Student: The target is a DUF910 family protein: MKNFYDVQQLLKRFGHFLYMGDRMLDMEMMETEIKELYLSGLITKEEMHEALLVIRNEMVQEKKKRMKSRGLK

The starting antibody Fv, numbered sequentially along each chain, is: VH: QVQLVQSGAEVKKPGASVKVSCKASGYLSPIAFNHWVRQAPGQGLEWMGRIKIRDGETKYAPRLQDRVTMTRDTSTSTVYMELSSLRSEDTAVYYCARLQLENGIIKNYWGQGTTVTVSS VL: DVVMTQSPLSLPVTLGQPASISCKSSQSFLRSNGNTSLNWFQQRPGQSPRRLIYEVSKRDSGVPDRFSGSGSGTDFTLKISRVEAEDVGVYYCMQAYQGSLTFGQGTRLEIK

The two are predicted to dock like this:
Amino acid sequence: MKNFYDVQQLLKRFGHFLYMGDRMLDMEMMETEIKELYLSGLITKEEMHEALLVIRNEMVQEKKKRMKSRGLK
Amino acid sequence: QVQLVQSGAEVKKPGASVKVSCKASGYLSPIAFNHWVRQAPGQGLEWMGRIKIRDGETKYAPRLQDRVTMTRDTSTSTVYMELSSLRSEDTAVYYCARLQLENGIIKNYWGQGTTVTVSS
Amino acid sequence: DVVMTQSPLSLPVTLGQPASISCKSSQSFLRSNGNTSLNWFQQRPGQSPRRLIYEVSKRDSGVPDRFSGSGSGTDFTLKISRVEAEDVGVYYCMQAYQGSLTFGQGTRLEIK
Repeated sequence: MKNFYDVQQLLKRFGHFLYMGDRMLDMEMMETEIKELYLSGLITKEEMHEALLVIRNEMVQEKKKRMKSRGLK
Repeated sequence: QVQLVQSGAEVKKPGASVKVSCKASGYLSPIAFNHWVRQAPGQGLEWMGRIKIRDGETKYAPRLQDRVTMTRDTSTSTVYMELSSLRSEDTAVYYCARLQLENGIIKNYWGQGTTVTVSS
Repeated sequence: DVVMTQSPLSLPVTLGQPASISCKSSQSFLRSNGNTSLNWFQQRPGQSPRRLIYEVSKRDSGVPDRFSGSGSGTDFTLKISRVEAEDVGVYYCMQAYQGSLTFGQGTRLEIK
């Protein structure tokens, strides 16, 4: 699990599709779906941890991008 | 502390249906699954299926999928298992079991069991 | 279909002695890490099952350290280093695979 694309491919393998709309809300749903995969025994704890770190890093970059476009930093 | 309290014992005739309830209380995580597991007298544990609490998605054991229905009522924190076309081999104790994710840790809780007896 | 086979099915043990229970999975082909799917449960007489071990070797909260799990691939073991009277009951292995759960037949542990 190296990048955001890898997480998207993992979710697609289990019938999860990308959502339309707000990118931050989509990533929150992705975190929920990753946790549910772990809870159902479809991925390991290590796989869940790696995927969540990738998603959370992407959320940080999106938040920085939004602050930049508003002129806040 | 999470507690699961199941409905009382049932006696049924062959061909009838039974619906067992399982009410959860305490700290209930939104990331959760309810499983149903039954145990015939003197026998081992048999997984029947599970329901995802967030959206109600179900998965059933193939041997039971034509006869079992699982539902949930989020307003009462209650899950239900209904088994139709009952046979004598369905005589068992039926357990609900909740798995929920709490800060990255899977917690596991079991109800007290519900005895269902199918006899003519 | 995944089949979980336990041995022995009956295990009489002297108090204070070790006990060992084997579990074999018919499915050797697990996802990239098979360790996540293997669990051990204890069912004391008249009680609901209780999880002891998850992810092959991780003890659940409140489980004494005399219980340990090990194994890989298709072969798994539950060990009790020193059996106590409260350990009487039936022990089940369970594998989570592709969203389904499969239990072994159970091993009845009794005190001689």

Tutor: All structures and effects here come from a prediction model, and real binding may differ.

Student: Light E55 hydrogen-bonds to target Y38. Is light E55V harmful or helpful?

Tutor: Very harmful, by prediction. The model finds no reliable way to dock this variant. Valine is short and nonpolar, so it probably cannot replace glutamate's polar interactions.

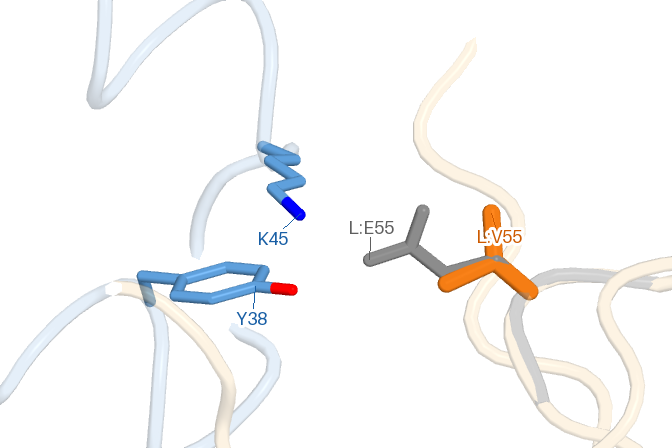
Light E55V is overlaid on the earlier pose near target Y38 and K45, with the old side chain gray, the new one orange and target residues blue. The close-ups each come from a single predicted structure, whose polar contacts are dashed; only those that persist from model to model count as bonds in the text.

Student: Heavy F33 rests against target E36, L39 and S40. What's the binding verdict on heavy F33M?

Tutor: Unfavorable: much weaker predicted binding, with no dependable pose. Methionine is hydrophobic too, but its flexible chain seems a poor substitute for a flat ring against this helix.

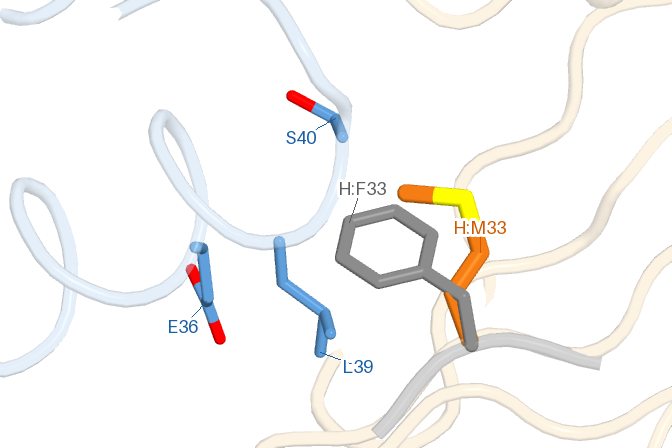
Heavy F33M is overlaid on the earlier pose beside target E36, L39 and S40.

Student: Heavy I31 contacts target T32 and K35, and heavy L101 contacts target K35 and Y38. Would swapping the working design for heavy I31N + heavy L101Q improve our hit?

Tutor: No, a large predicted setback, and the placement is uncertain. Two polar amides may cover the helix less well than two hydrophobic side chains, though neither change can be blamed individually.

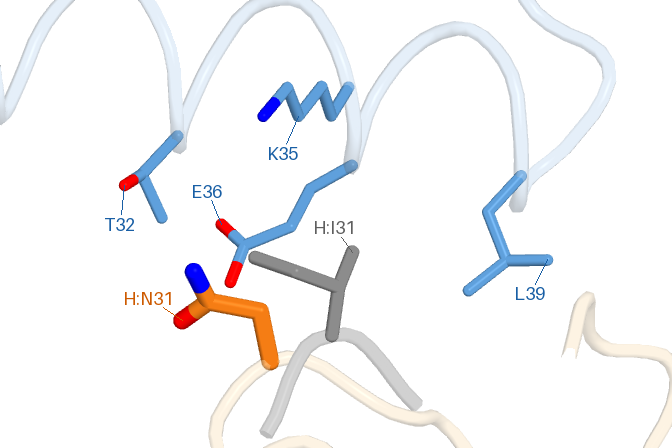
Heavy I31N is overlaid on the earlier pose near target T32, K35, E36 and L39.

Student: Back to the ring on target E36, L39 and S40. Tell me whether heavy F33A binds better or worse than the working design.

Tutor: Far worse, the model predicts, with no trustworthy pose. Alanine removes the whole ring, probably leaving a gap against the helix.

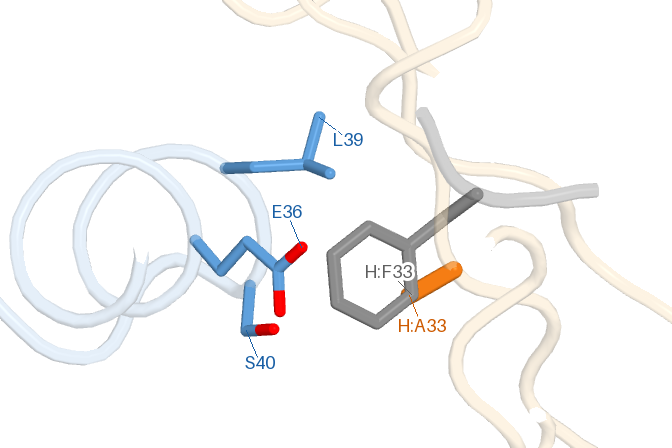
Heavy F33A is shown with target E36, L39 and S40.

Student: Light R31 grazes target L42, while light Y97 has no consistent contact. Does light R31H + light Y97L improve binding, or is it a liability?

Tutor: It's a serious predicted liability, so the starting sequence remains the working design. No convincing pose emerges, and such sparse original contacts explain neither the loss nor which change causes it.

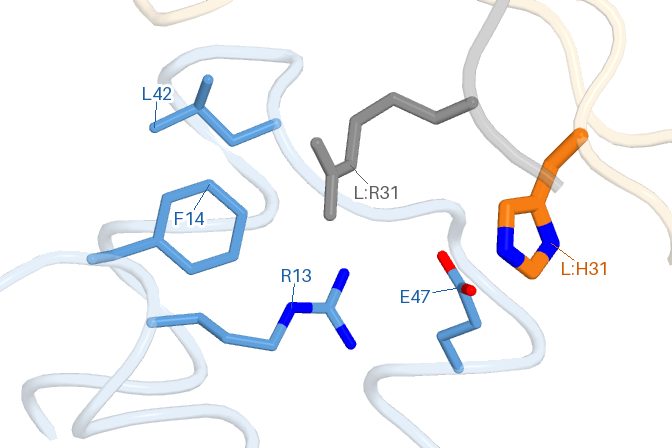
Light R31H is overlaid on the earlier pose near target R13, F14, L42 and E47.

Student: Light A96 just brushes target G41, and light Y97 still lacks a steady partner. Is light A96L + light Y97L harmful or helpful?

Tutor: Helpful, by prediction, and both changes enter the working design. Light L96 settles against target S40 and G41, light L97 skims them, and heavy I31 gains contact with target E36. Leucine at light 96 may fill space at the helix's end, though its contribution isn't isolated. Light Y97L being acceptable here casts some suspicion on light R31H in the previous variant.

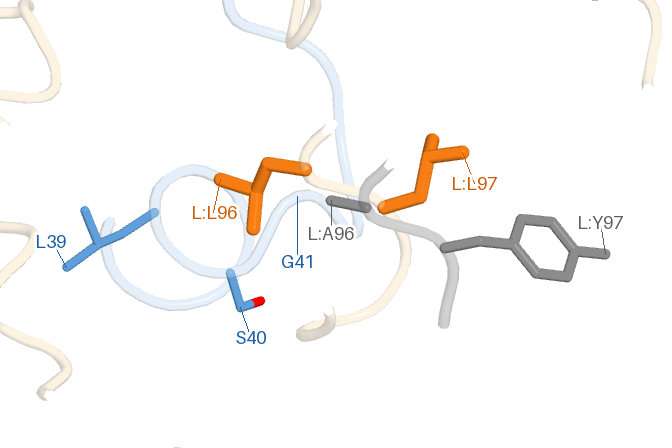
Light A96L + light Y97L is shown with target L39, S40 and G41.

Student: With light L96 now against target S40 and G41, what's the binding verdict on light L96W?

Tutor: Unfavorable: far weaker modelled binding and no reliable pose. Tryptophan's rigid double ring is probably too bulky for a space that accommodates leucine.

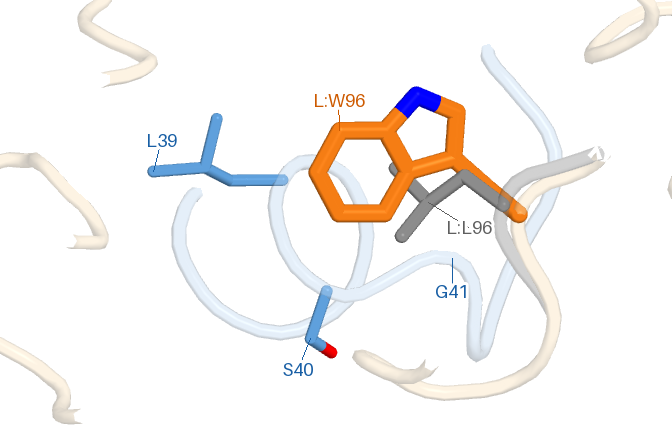
Light L96W is overlaid on the earlier pose beside target L39, S40 and G41.

Student: Heavy S29 makes no lasting target contact. Would switching to the heavy S29P variant improve our hit?

Tutor: Yes, a predicted improvement, and it is carried forward. Proline has no steady contact either, although heavy F33 regains the packing against target E36 seen at the start. Proline might stiffen the first heavy-chain binding loop in a useful shape, but the contacts alone don't establish why it helps.

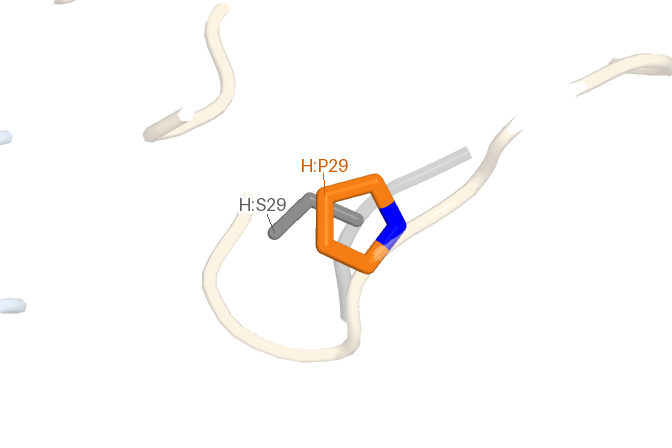
Heavy S29P is shown with no target residue close enough to draw.

Student: Tell me whether heavy F33L, replacing the ring against target E36, L39 and S40, leaves binding better or worse.

Tutor: Much worse in the prediction, without a settled pose. Leucine is hydrophobic but branched and smaller, which suggests that shape matters here as well as greasiness.

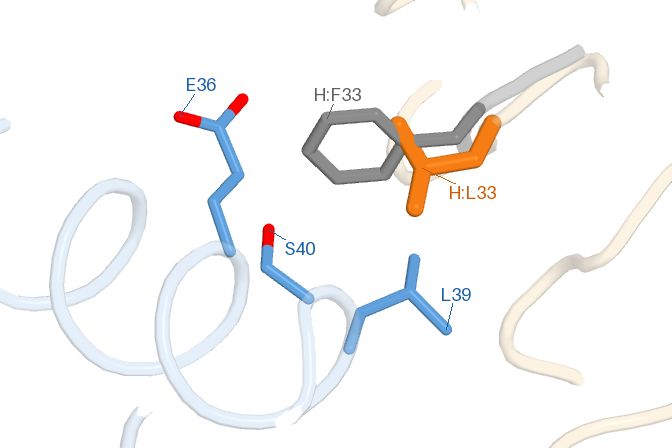
Heavy F33L is overlaid on the earlier pose near target E36, L39 and S40.

Student: Heavy I31 lies against target T32, K35 and E36, and light L97 skims target S40 and G41. Does heavy I31W + light L97H improve binding, or is it a liability?

Tutor: It's a large computed liability. Heavy W31 keeps target T32 and K35 but trades E36 for L39, while light H97 only brushes target S40. Heavy R54 also loses its packing against target T32. The tryptophan may crowd its neighbors, but the histidine could share the blame.

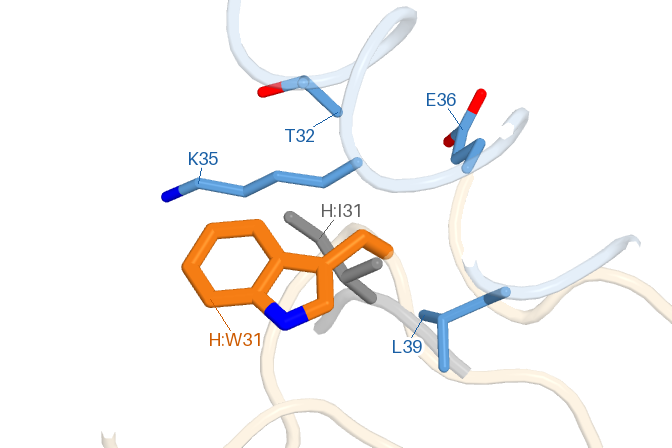
Heavy I31W is shown with target T32, K35, E36 and L39.

Student: Heavy G104 makes only glancing contact with target Y38 and K45. Is heavy G104D harmful or helpful?

Tutor: Helpful, the model suggests, so it joins the working design. Heavy D104 makes a backbone hydrogen bond with target K45, rests against target M48 and hydrogen-bonds to target H49. Light E55 loses its hydrogen bond to target Y38. Aspartate's reach onto this second helix, where glycine has no side chain to offer, probably outweighs that loss.

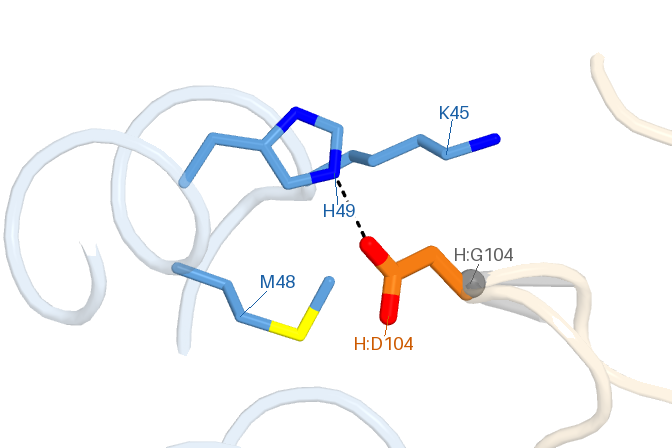
Heavy G104D is shown with target K45, M48 and H49.

Student: Heavy L101 now sits against target K35, Y38 and L39. What's the binding verdict on heavy L101E?

Tutor: Unfavorable: much weaker expected binding, with no credible pose. Although target K35 is positive, burying a carboxylate beside the target's tyrosine and leucine likely costs more than any charge pairing returns.

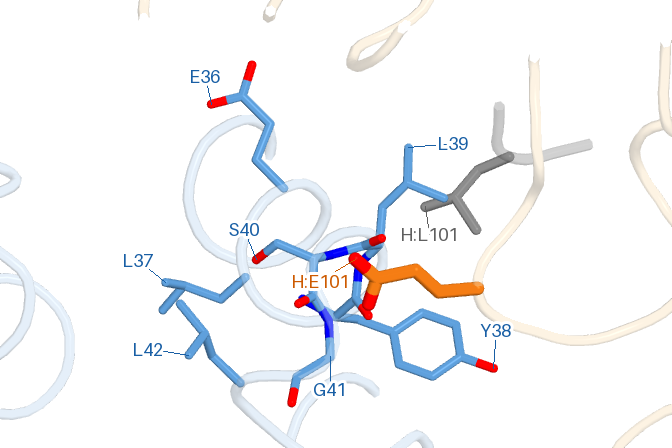
Heavy L101E is overlaid on the earlier pose beside target residues E36 through L42.

Student: Heavy R54 contacts target T32 and E36, forming a salt bridge with the latter, and light E55 now forms one with target K45. Would adopting heavy R54S + light E55Q improve our hit?

Tutor: No, a major predicted setback, with the docking unresolved. Both replacements are neutral, so lost charge pairing is a plausible cause, though their effects can't be separated.

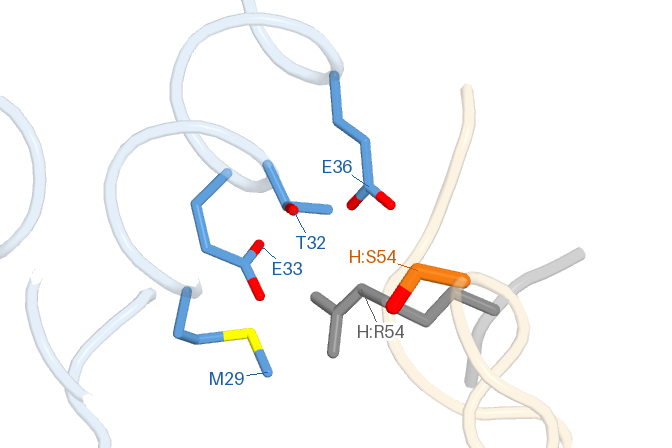
Heavy R54S is shown with target M29, T32, E33 and E36.

Student: Light S37 has no regular target contact. Tell me whether light S37N leaves binding better or worse.

Tutor: Neither; predicted binding looks about equal, so serine stays. Light N37 grazes target Y38 and G41, while heavy L101 loses contact with target L39. These small shifts may offset each other.

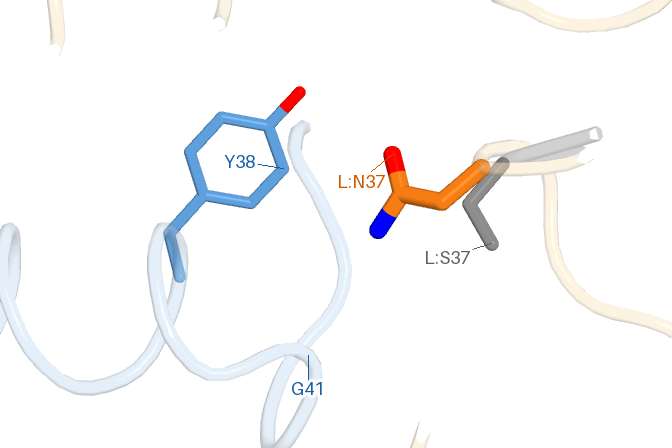
Light S37N is shown with target Y38 and G41.

Student: Heavy F33 still covers target E36, L39 and S40. Does heavy F33N improve binding, or is it a liability?

Tutor: It's a severe liability in the model, which cannot place the variant reliably. Like methionine, alanine and leucine, asparagine lacks the broad aromatic face this spot appears to need.

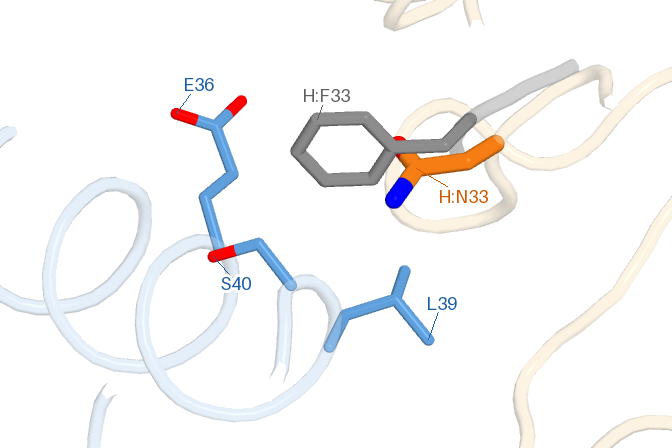
Heavy F33N is overlaid on the earlier pose beside target E36, L39 and S40.

Student: The backbone of light Q98 hydrogen-bonds to that of target G41. Is light Q98R harmful or helpful?

Tutor: Neither, by prediction, and glutamine stays. Light R98 keeps the same bond, presumably because it doesn't involve the side chain.

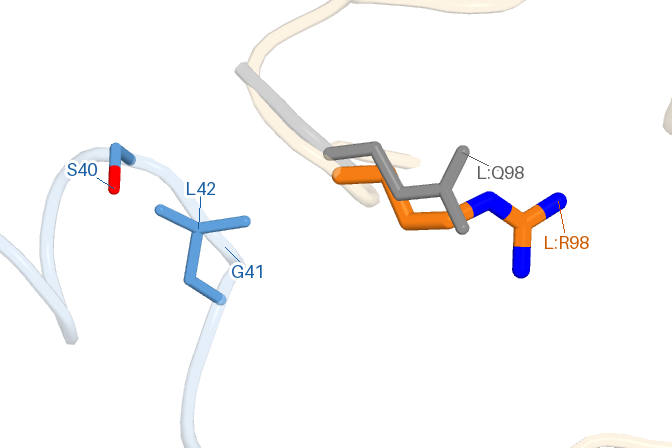
Light Q98R is shown with target S40, G41 and L42.

Student: Which design ranks best overall?

Tutor: The one carrying heavy S29P + heavy G104D + light A96L + light Y97L. Its predicted binding is far better than the start's, with moderate confidence in the interface. Its sequence is: VH: QVQLVQSGAEVKKPGASVKVSCKASGYLPPIAFNHWVRQAPGQGLEWMGRIKIRDGETKYAPRLQDRVTMTRDTSTSTVYMELSSLRSEDTAVYYCARLQLENDIIKNYWGQGTTVTVSS VL: DVVMTQSPLSLPVTLGQPASISCKSSQSFLRSNGNTSLNWFQQRPGQSPRRLIYEVSKRDSGVPDRFSGSGSGTDFTLKISRVEAEDVGVYYCMQLLQGSLTFGQGTRLEIK

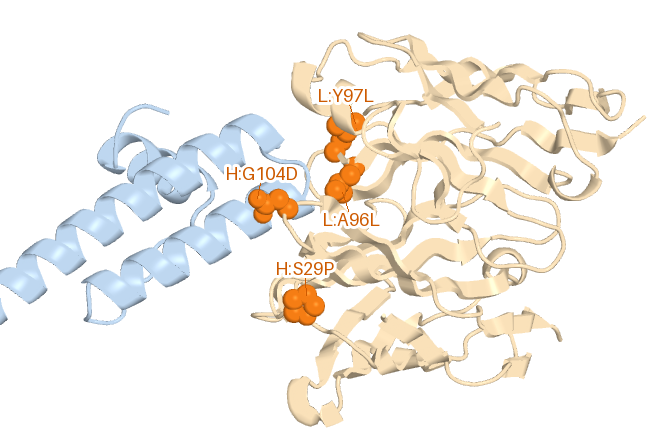
The final complex is shown with the target pale blue, the binder pale orange and side chains that differ from the start as orange spheres.

Student: What does this target want from a binder?

Tutor: The predictions favor well-fitted hydrophobic side chains along the target helix from T32 to S40: phenylalanine at heavy 33, with aliphatic heavy I31, L101 and I106. Complementary charges surround them, heavy K52 and R54 pairing with target E36, and light E55 with target K45. The roles of heavy K52 and I106 rest on contacts alone.

They also favor aspartate at heavy 104 reaching target H49, proline at heavy 29, and the leucine pair at light 96 and 97 beside target S40 and G41, where light Q98 and G99 add backbone hydrogen bonds. They argue against removing the ring at heavy 33, putting negative charge at heavy 101, crowding light 96 with tryptophan, or stripping away the charged partners around the hydrophobic patch.